Student: The target is a Roadblock/LAMTOR2 domain-containing protein from Chondromyces: MLERRTRRSSLPREAVSLLLEAAATRSGAQATALADHHGLLVGGAGHACDLEQLAALGTHRARLGPDPAPSDELLEAFTCGEDLYASPLGLGRDVYYLISLGARVRRHRDIEAGLLRILASS

The starting nanobody, numbered sequentially rather than by an antibody scheme, is: QVQLVESGGGLVQAGGSLRLSCAASGFIKDSAVMHWYRQAPGKEREWVAAIDKKIGRTHYADSVKGRFTISRDNAKNTVYLQMNSLKPEDTAVYYCNVAWFGYYAELEQYWGQGTQVTVSS

The predicted pose of the binder on its target:
């Protein structure tokens, strides 16, 4: 049970991370992450950033919704002045969060289809 | 439980320097960001500087860039603020803050009691 759960998590993380690296490069994002509905890192790319923290931060921000802005102090403290982009992403029956720093990752059908294929095959 | 204790505040003439310390006790997650904030009388608390505990990436408010340097010593669970070229406008109570995201991406943060910095002209 633990062994199967661990293998599934490891395999999707590598594949998601490769897909997101390409998307971040095309969009000019400094870092990107995909988070599950708990805010846990599924996969990500970027070297100047703690990706687990980015996943949690972006999930937190996305839950606040579009109306209230978080305080500038919170964003400055965690993003070090970079623009944070976070939005929910429905993949099949599940909700994830797509998060990036510096630029928004463009949500192409190919990105969503690729992520769905990777996550559904586990 | 995390407890934060600031020290190093005091009275200094404009153009002088001070070094603040913030000693933390208790568990601090590796993904934590450690911060300095300040609050002048009659004003809102403002963020001053941050340092990532794990990576060591730093960031500064525009008002202190080039004058203040944040650093940390993870072995001592301590964060520092070197304040150079001090101005009367830097007069404030300086607070240490440590924050990270816990379970369900909930923000956890802890504050010190503050240390007074007074810069006379």
């Amino acid at each position: 049970m633990l062994e199967r759960r661990t293998r599934r998590s490891s395999l999707p993380r590598e594949a998601v991370s490769l897909l997101l690296e390409a998307a971040a490069t095309r969009s000019g994002a400094q870092a990107t992450a995909l988070a599950d509905h708990h805010g846990l890192l599924v996969g990500g790319a970027g070297h100047a950033c703690d990706l687990e923290q980015l996943a949690a931060l972006g999930t937190h921000r996305a839950r606040l919704g579009p109306d209230p802005a978080p305080s500038d102090e919170l964003l400055e403290a965690f993003t070090c002045g970079e623009d944070l982009y976070a939005s929910p992403l429905g993949l099949g029956r599940d909700v994830y969060y797509l998060i990036s720093l510096g630029a928004r990752v463009r949500r192409h059908r190919d990105i969503e289809a690729g992520l769905l294929r990777i996550l559904a095959s586990s | 439980q995390v407890q934060l204790v600031e020290s190093g505040g005091g009275l200094v003439q404009a153009g002088g320097s001070l070094r603040l310390s913030c000693a933390a006790s208790g568990f601090i997650k590796d993904s934590a960001v450690m911060h300095w904030y300040r609050q002048a009388p009659g004003k809102e608390r403002e963020w001053v500087a941050a340092i990532d505990k794990k990576i060591g990436r730093t960031h500064y408010a525009d008002s202190v860039k080039g004058r203040f340097t944040i650093s940390r010593d993870n072995a001592k669970n301590t964060v520092y603020l070197q304040m150079n070229s001090l101005k009367p406008e830097d007069t404030a109570v300086y607070y240490c803050n440590v924050a990270w995201f816990g379970y369900y991406a909930e923000l956890e943060q802890y504050w010190g009691q503050g240390t007074q910095v007074t810069v006379s002209s």

How does it sit?

Tutor: All structures and binding outcomes here are computed, not measured. The binder lies against a mostly helical face. In CDR3, Phe101 nestles among the target's Ala56, Leu57, His60 and Phe78, while Tyr104 reaches target His38 and Arg63. CDR1 meets target Gln53, Ala77 and Phe78, CDR2 meets loop residues Ala48 to Asp50 and Cys80, and the framework touches target Glu73 and Glu76.

Student: What does the binder substitution R57Y do in CDR2?

Tutor: Predicted affinity is about the same. Arg57 hydrogen-bonds to the backbone of target Ala48 and touches Cys80, whereas tyrosine only rests against Ala48. That bond seems dispensable, and the starting design remains the current lead.

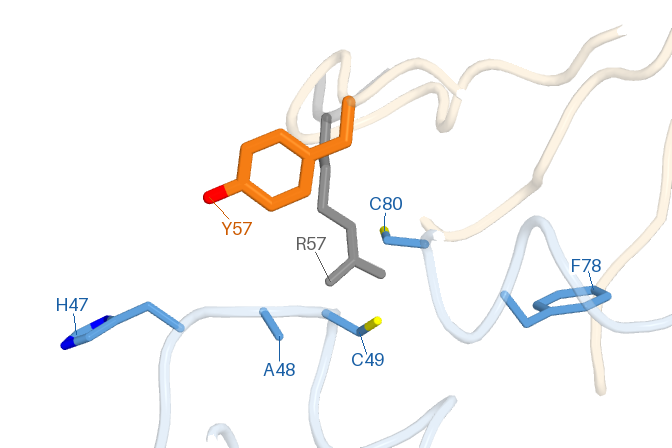
R57Y near target Ala48 and Cys80, with the old side chain gray, the new one orange and target residues blue. Dashes in these pictures mark polar contacts in a single prediction; the text counts only contacts that most of the models share.

Student: And Y104G, in CDR3?

Tutor: It leaves predicted affinity essentially unchanged and is not kept. The ring's contact with target His38 goes, as does binder Trp47's with Glu73, but the backbone bond to target Arg63 survives. The ring apparently adds little.

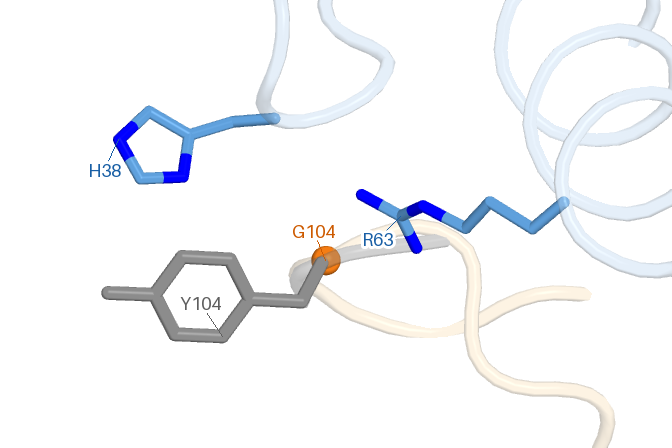
Y104G beside target His38 and Arg63.

Student: What about S31D in CDR1 with A105G in CDR3?

Tutor: Predicted affinity decreases sharply, and no reliable pose emerges. In the current lead, Ser31 makes a backbone hydrogen bond with target Gln53, and Ala105 fits against target Ala56 and Thr59. Aspartate might be repelled by target Asp50, or glycine might loosen the loop; the trial cannot separate them.

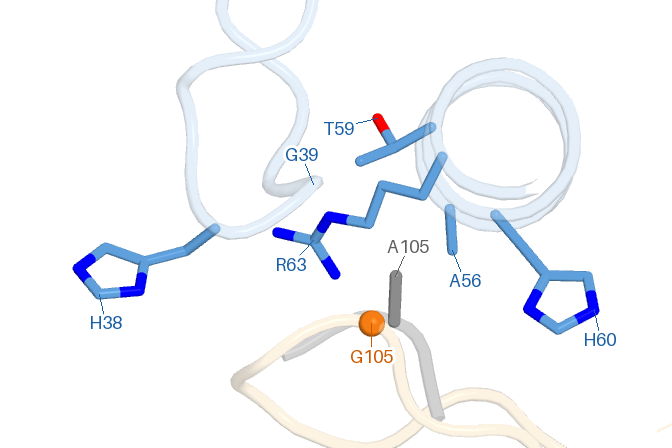
A105G near target Ala56, Thr59 and His60.

Student: How does K54F fare in CDR2?

Tutor: Predicted affinity holds steady, so lysine stays. It only grazes target Asp50, while phenylalanine spreads across Ala48, Cys49 and Asp50. Covering more of this loop brings no evident benefit.

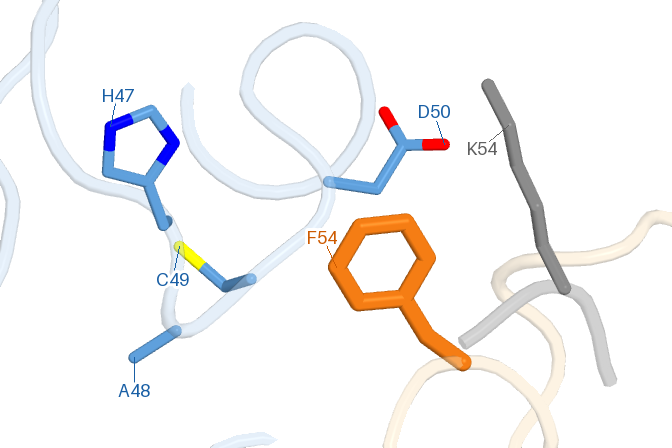
K54F beside target Ala48, Cys49 and Asp50.

Student: And A99F, in CDR3?

Tutor: Predicted affinity decreases, with no dependable pose. Ala99 sits against target Phe78, probably in a space too tight for another ring, so alanine stays.

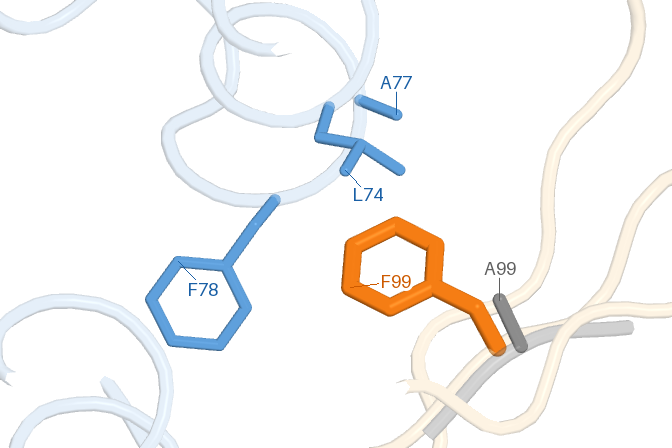
A99F near target Leu74, Ala77 and Phe78.

Student: What happens with D52N in CDR2?

Tutor: Predicted affinity hardly moves, and the substitution is set aside. Aspartate brushes target Gln53, while neutral asparagine finds no lasting partner. Elsewhere, target Leu74 trades contact with binder Leu107 for His35.

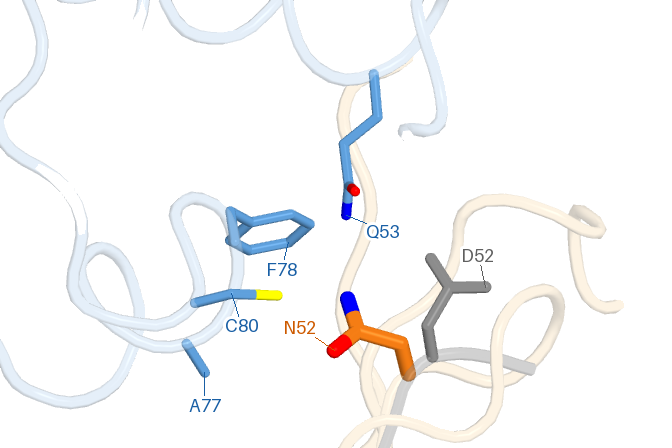
D52N near target Gln53, Ala77 and Phe78.

Student: And Y104D?

Tutor: Predicted affinity increases, making this the current lead. Where tyrosine leans on target His38, aspartate hydrogen-bonds to it. It also keeps the backbone bond to target Arg63 and adds a salt bridge with that residue. Since removing the ring is neutral, the gain likely comes from these new polar partnerships.

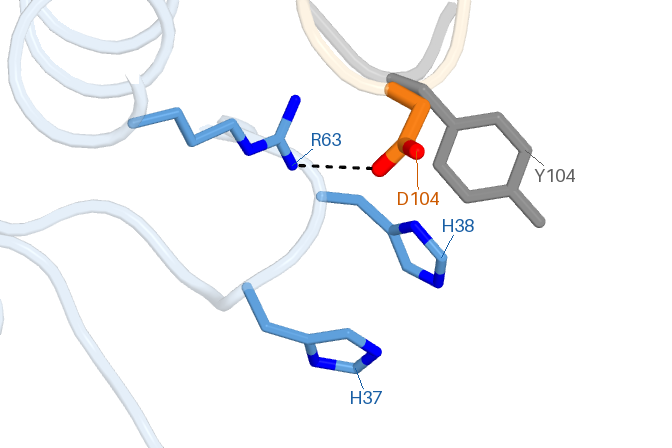
Y104D beside target His37, His38 and Arg63.

Student: What about A99L with F101V?

Tutor: The pair brings a large decrease in predicted affinity and no trustworthy pose. Leucine may crowd target Phe78 where Ala99 fits, and valine may underfill the largely hydrophobic pocket that holds Phe101. Either could be responsible.

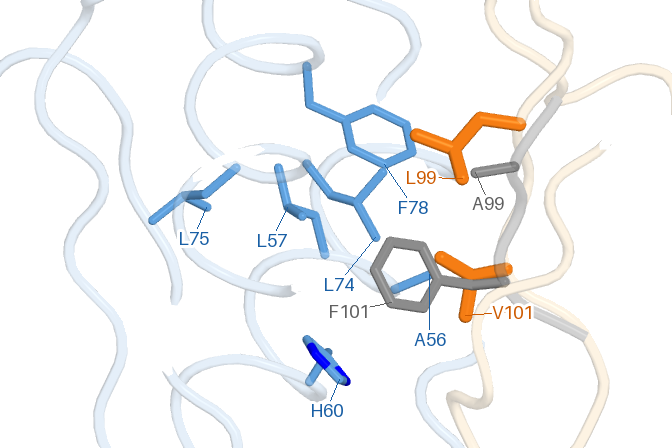
F101V and A99L near target Ala56, Leu57, His60 and Phe78.

Student: And F101I with L107F, both in CDR3?

Tutor: Predicted affinity decreases steeply, leaving the placement uncertain. Branched isoleucine may not reproduce Phe101's flat contact surface, while phenylalanine may be too bulky where Leu107 originally meets target Leu74. Neither is kept.

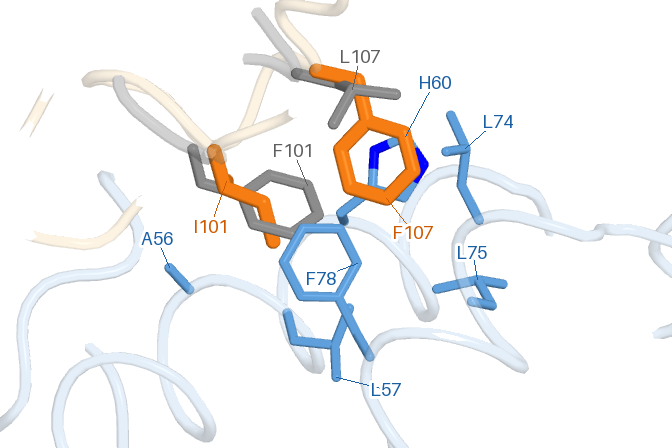
F101I and L107F near target Leu57, His60, Leu74 and Phe78.

Student: How about F101Y with A105L?

Tutor: Here too there is a large decrease in predicted affinity, without a settled pose. Tyrosine could bury a hydroxyl in Phe101's pocket. Ala105 lies close against target Ala56 and Thr59, with backbone bonds to His38 and His60 that a bulky leucine could pull apart. Both explanations remain conjecture.

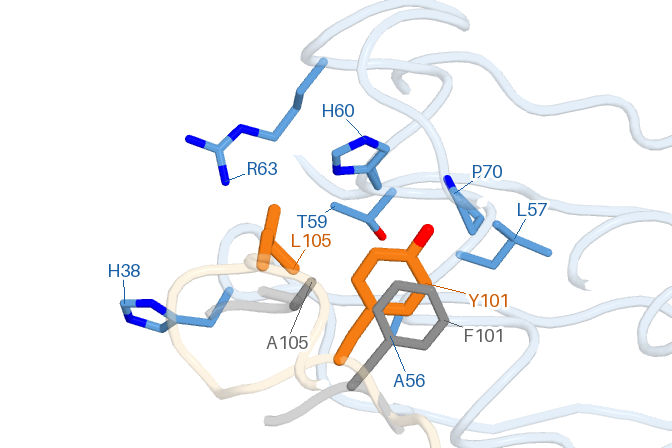
F101Y and A105L near target Ala56, Leu57, Thr59 and His60.

Student: What does S31G do?

Tutor: It increases predicted affinity and joins Asp104 in the current lead. Ser31's backbone bond to target Gln53 disappears, and glycine only skims Asp50, Gln53 and Phe78. However, binder Phe101 gains a backbone bond to Gln53, and binder Val33 and Ile55 gain contact with target Ala77 and Cys49, respectively. Removing the side chain may let neighbouring residues settle closer.

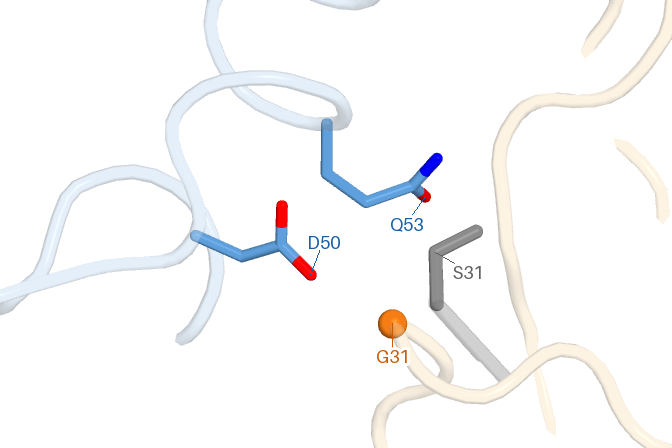
S31G beside target Asp50 and Gln53.

Student: And D104V?

Tutor: Predicted affinity decreases, so aspartate stays. Valine touches target His38 and retains the backbone bond to Arg63, but loses the side-chain hydrogen bond and salt bridge. A new bridge between binder Arg57 and target Glu82 apparently cannot compensate.

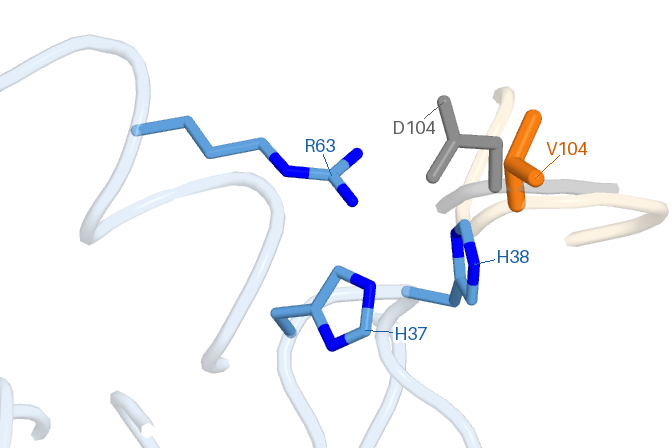
D104V beside target His37, His38 and Arg63.

Student: What about R57I with F101L?

Tutor: Predicted affinity decreases greatly, and no convincing pose remains. Arg57 touches target Cys80, while Phe101's pocket now includes target Leu75. Position 57 tolerates tyrosine, so suspicion falls on the loss of the Phe101 ring, though this trial does not isolate it.

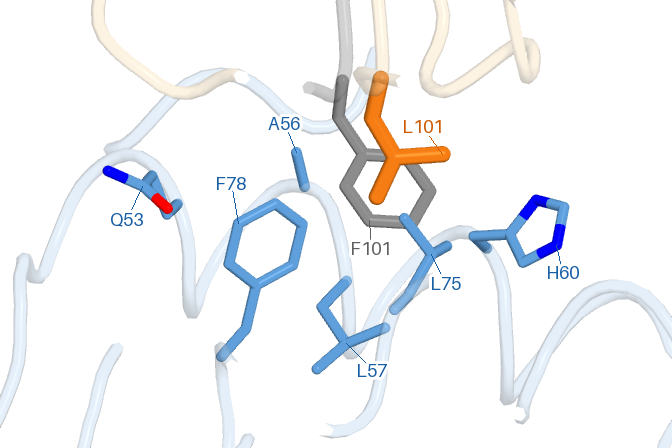
F101L among target Ala56, Leu57, His60, Leu75 and Phe78.

Student: And G31V with H35K, both in CDR1?

Tutor: Together they decrease predicted affinity and are dropped. Valine presses on target Asp50 and Gln53, which glycine only skims. Lysine touches target Ala77 but loses His35's packing and hydrogen bond with Leu74, the bond being to its backbone. Crowding or that lost anchor could explain the result, despite a new salt bridge from binder Arg45 to target Glu73.

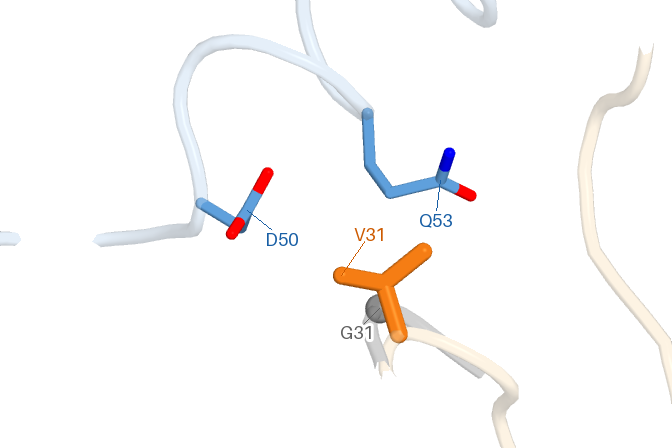
G31V beside target Asp50 and Gln53.

Student: How does K54Y compare?

Tutor: Predicted affinity is level with the current lead, which stands. Tyrosine covers target Cys49 and Asp50, where lysine just brushes Asp50, and binder Ile55 shifts from Cys49 to Ala48. As with phenylalanine, a ring here seems to offer no net gain.

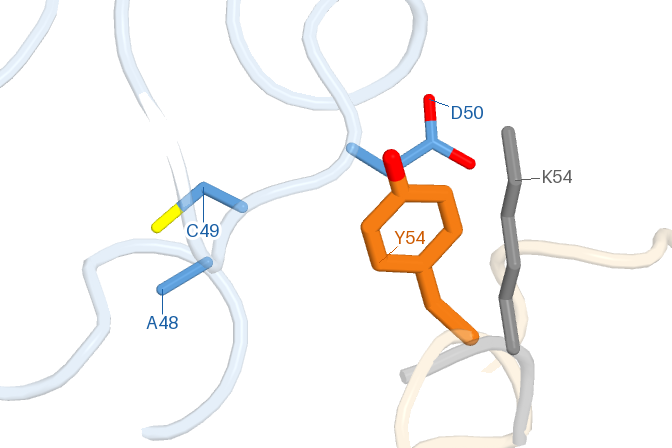
K54Y beside target Ala48, Cys49 and Asp50.

Student: And R57K?

Tutor: There is no appreciable change in predicted affinity, so it is not adopted. Both long, positive side chains lie against target Cys80.

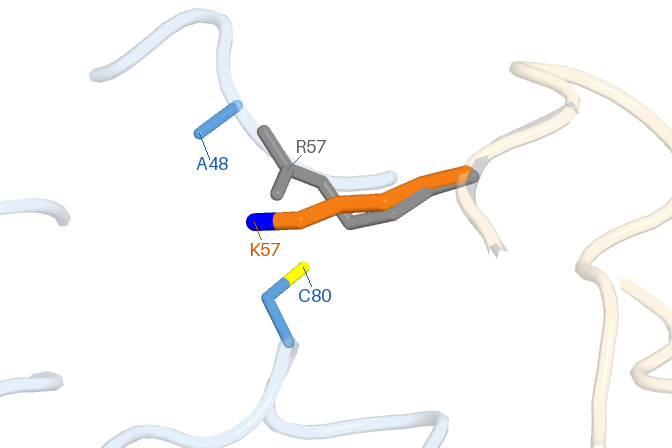
R57K near target Ala48 and Cys80.

Student: What about D52N with E106R in CDR3?

Tutor: Predicted affinity increases, and both enter the current lead. Asn52 lightly touches target Ala77, where aspartate has no stable contact, and neither residue at 106 engages the target steadily. Elsewhere, binder Ala99 gains contact with target Leu74, and Leu107 with Pro70. A more positive binder might suit this acidic face, but direct contacts explain little. D52N alone is neutral in an earlier design, which hints at E106R or the combination without settling it.

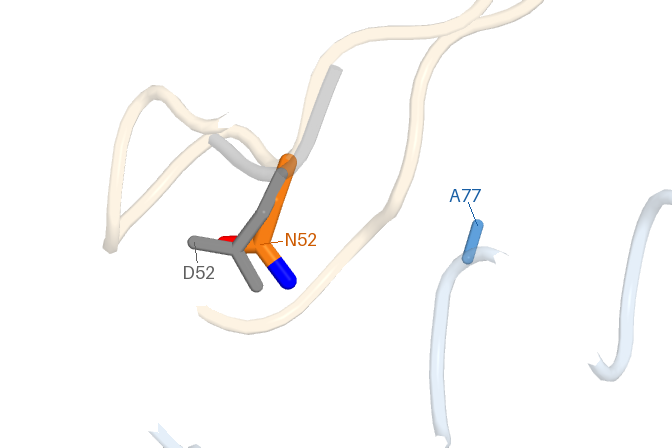
D52N beside target Ala77.

Student: And R57S?

Tutor: Predicted affinity increases, and serine is carried forward. Arginine's bond to the target Ala48 backbone and its contact with Cys80 give way to a faint touch on Ala77. Meanwhile, binder His35 regains its bond to the target Leu74 backbone, and Phe101 its contact with Leu75. Since large tyrosine and lysine are neutral here, a small side chain may let the core seat better.

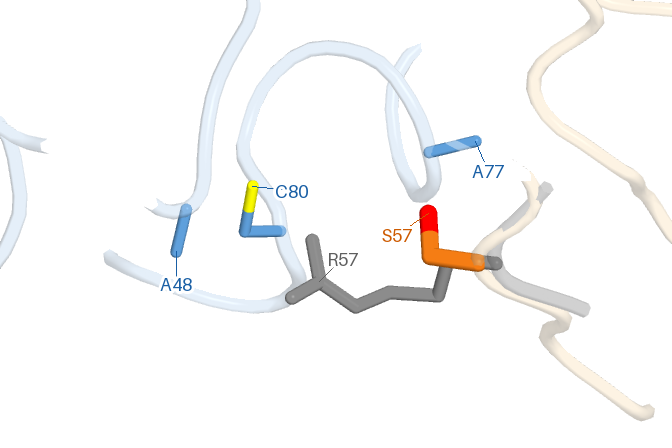
R57S near target Ala48, Ala77 and Cys80.

Student: Which design comes out best overall?

Tutor: The one carrying S31G, D52N, R57S, Y104D and E106R, with a confidently modelled interface and a large increase in predicted affinity over the start: QVQLVESGGGLVQAGGSLRLSCAASGFIKDGAVMHWYRQAPGKEREWVAAINKKIGSTHYADSVKGRFTISRDNAKNTVYLQMNSLKPEDTAVYYCNVAWFGYDARLEQYWGQGTQVTVSS

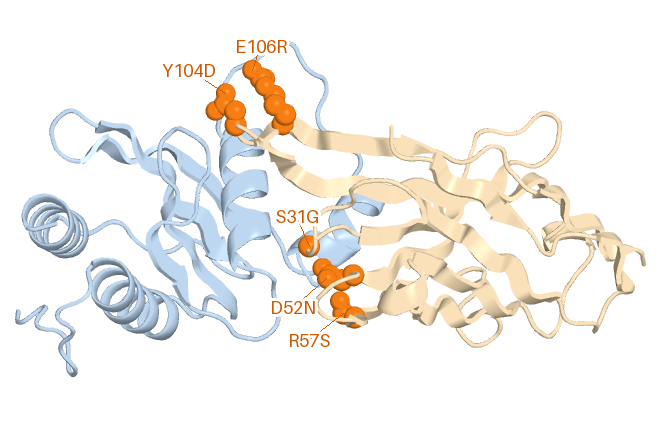
The final complex, with the target pale blue, the binder pale orange and side chains that differ from the start as orange spheres.

Student: So what does this target want from a binder?

Tutor: The predictions favor an interface centred on CDR3. Phe101 fills the pocket formed by target Ala56, Leu57, His60, Leu75 and Phe78, flanked by small alanines at 99 and 105. An acidic residue at 104 complements target His38 and Arg63, and binder His35 holds target Leu74. Around that core, they favor glycine at 31, serine at 57, and Asn52 together with Arg106.

They disfavor a ring at 99 and trading Asp104 for a hydrophobic residue, while rings at 54 earn nothing. Replacing Phe101, Ala105 or His35 looks risky, though that evidence comes only from paired substitutions.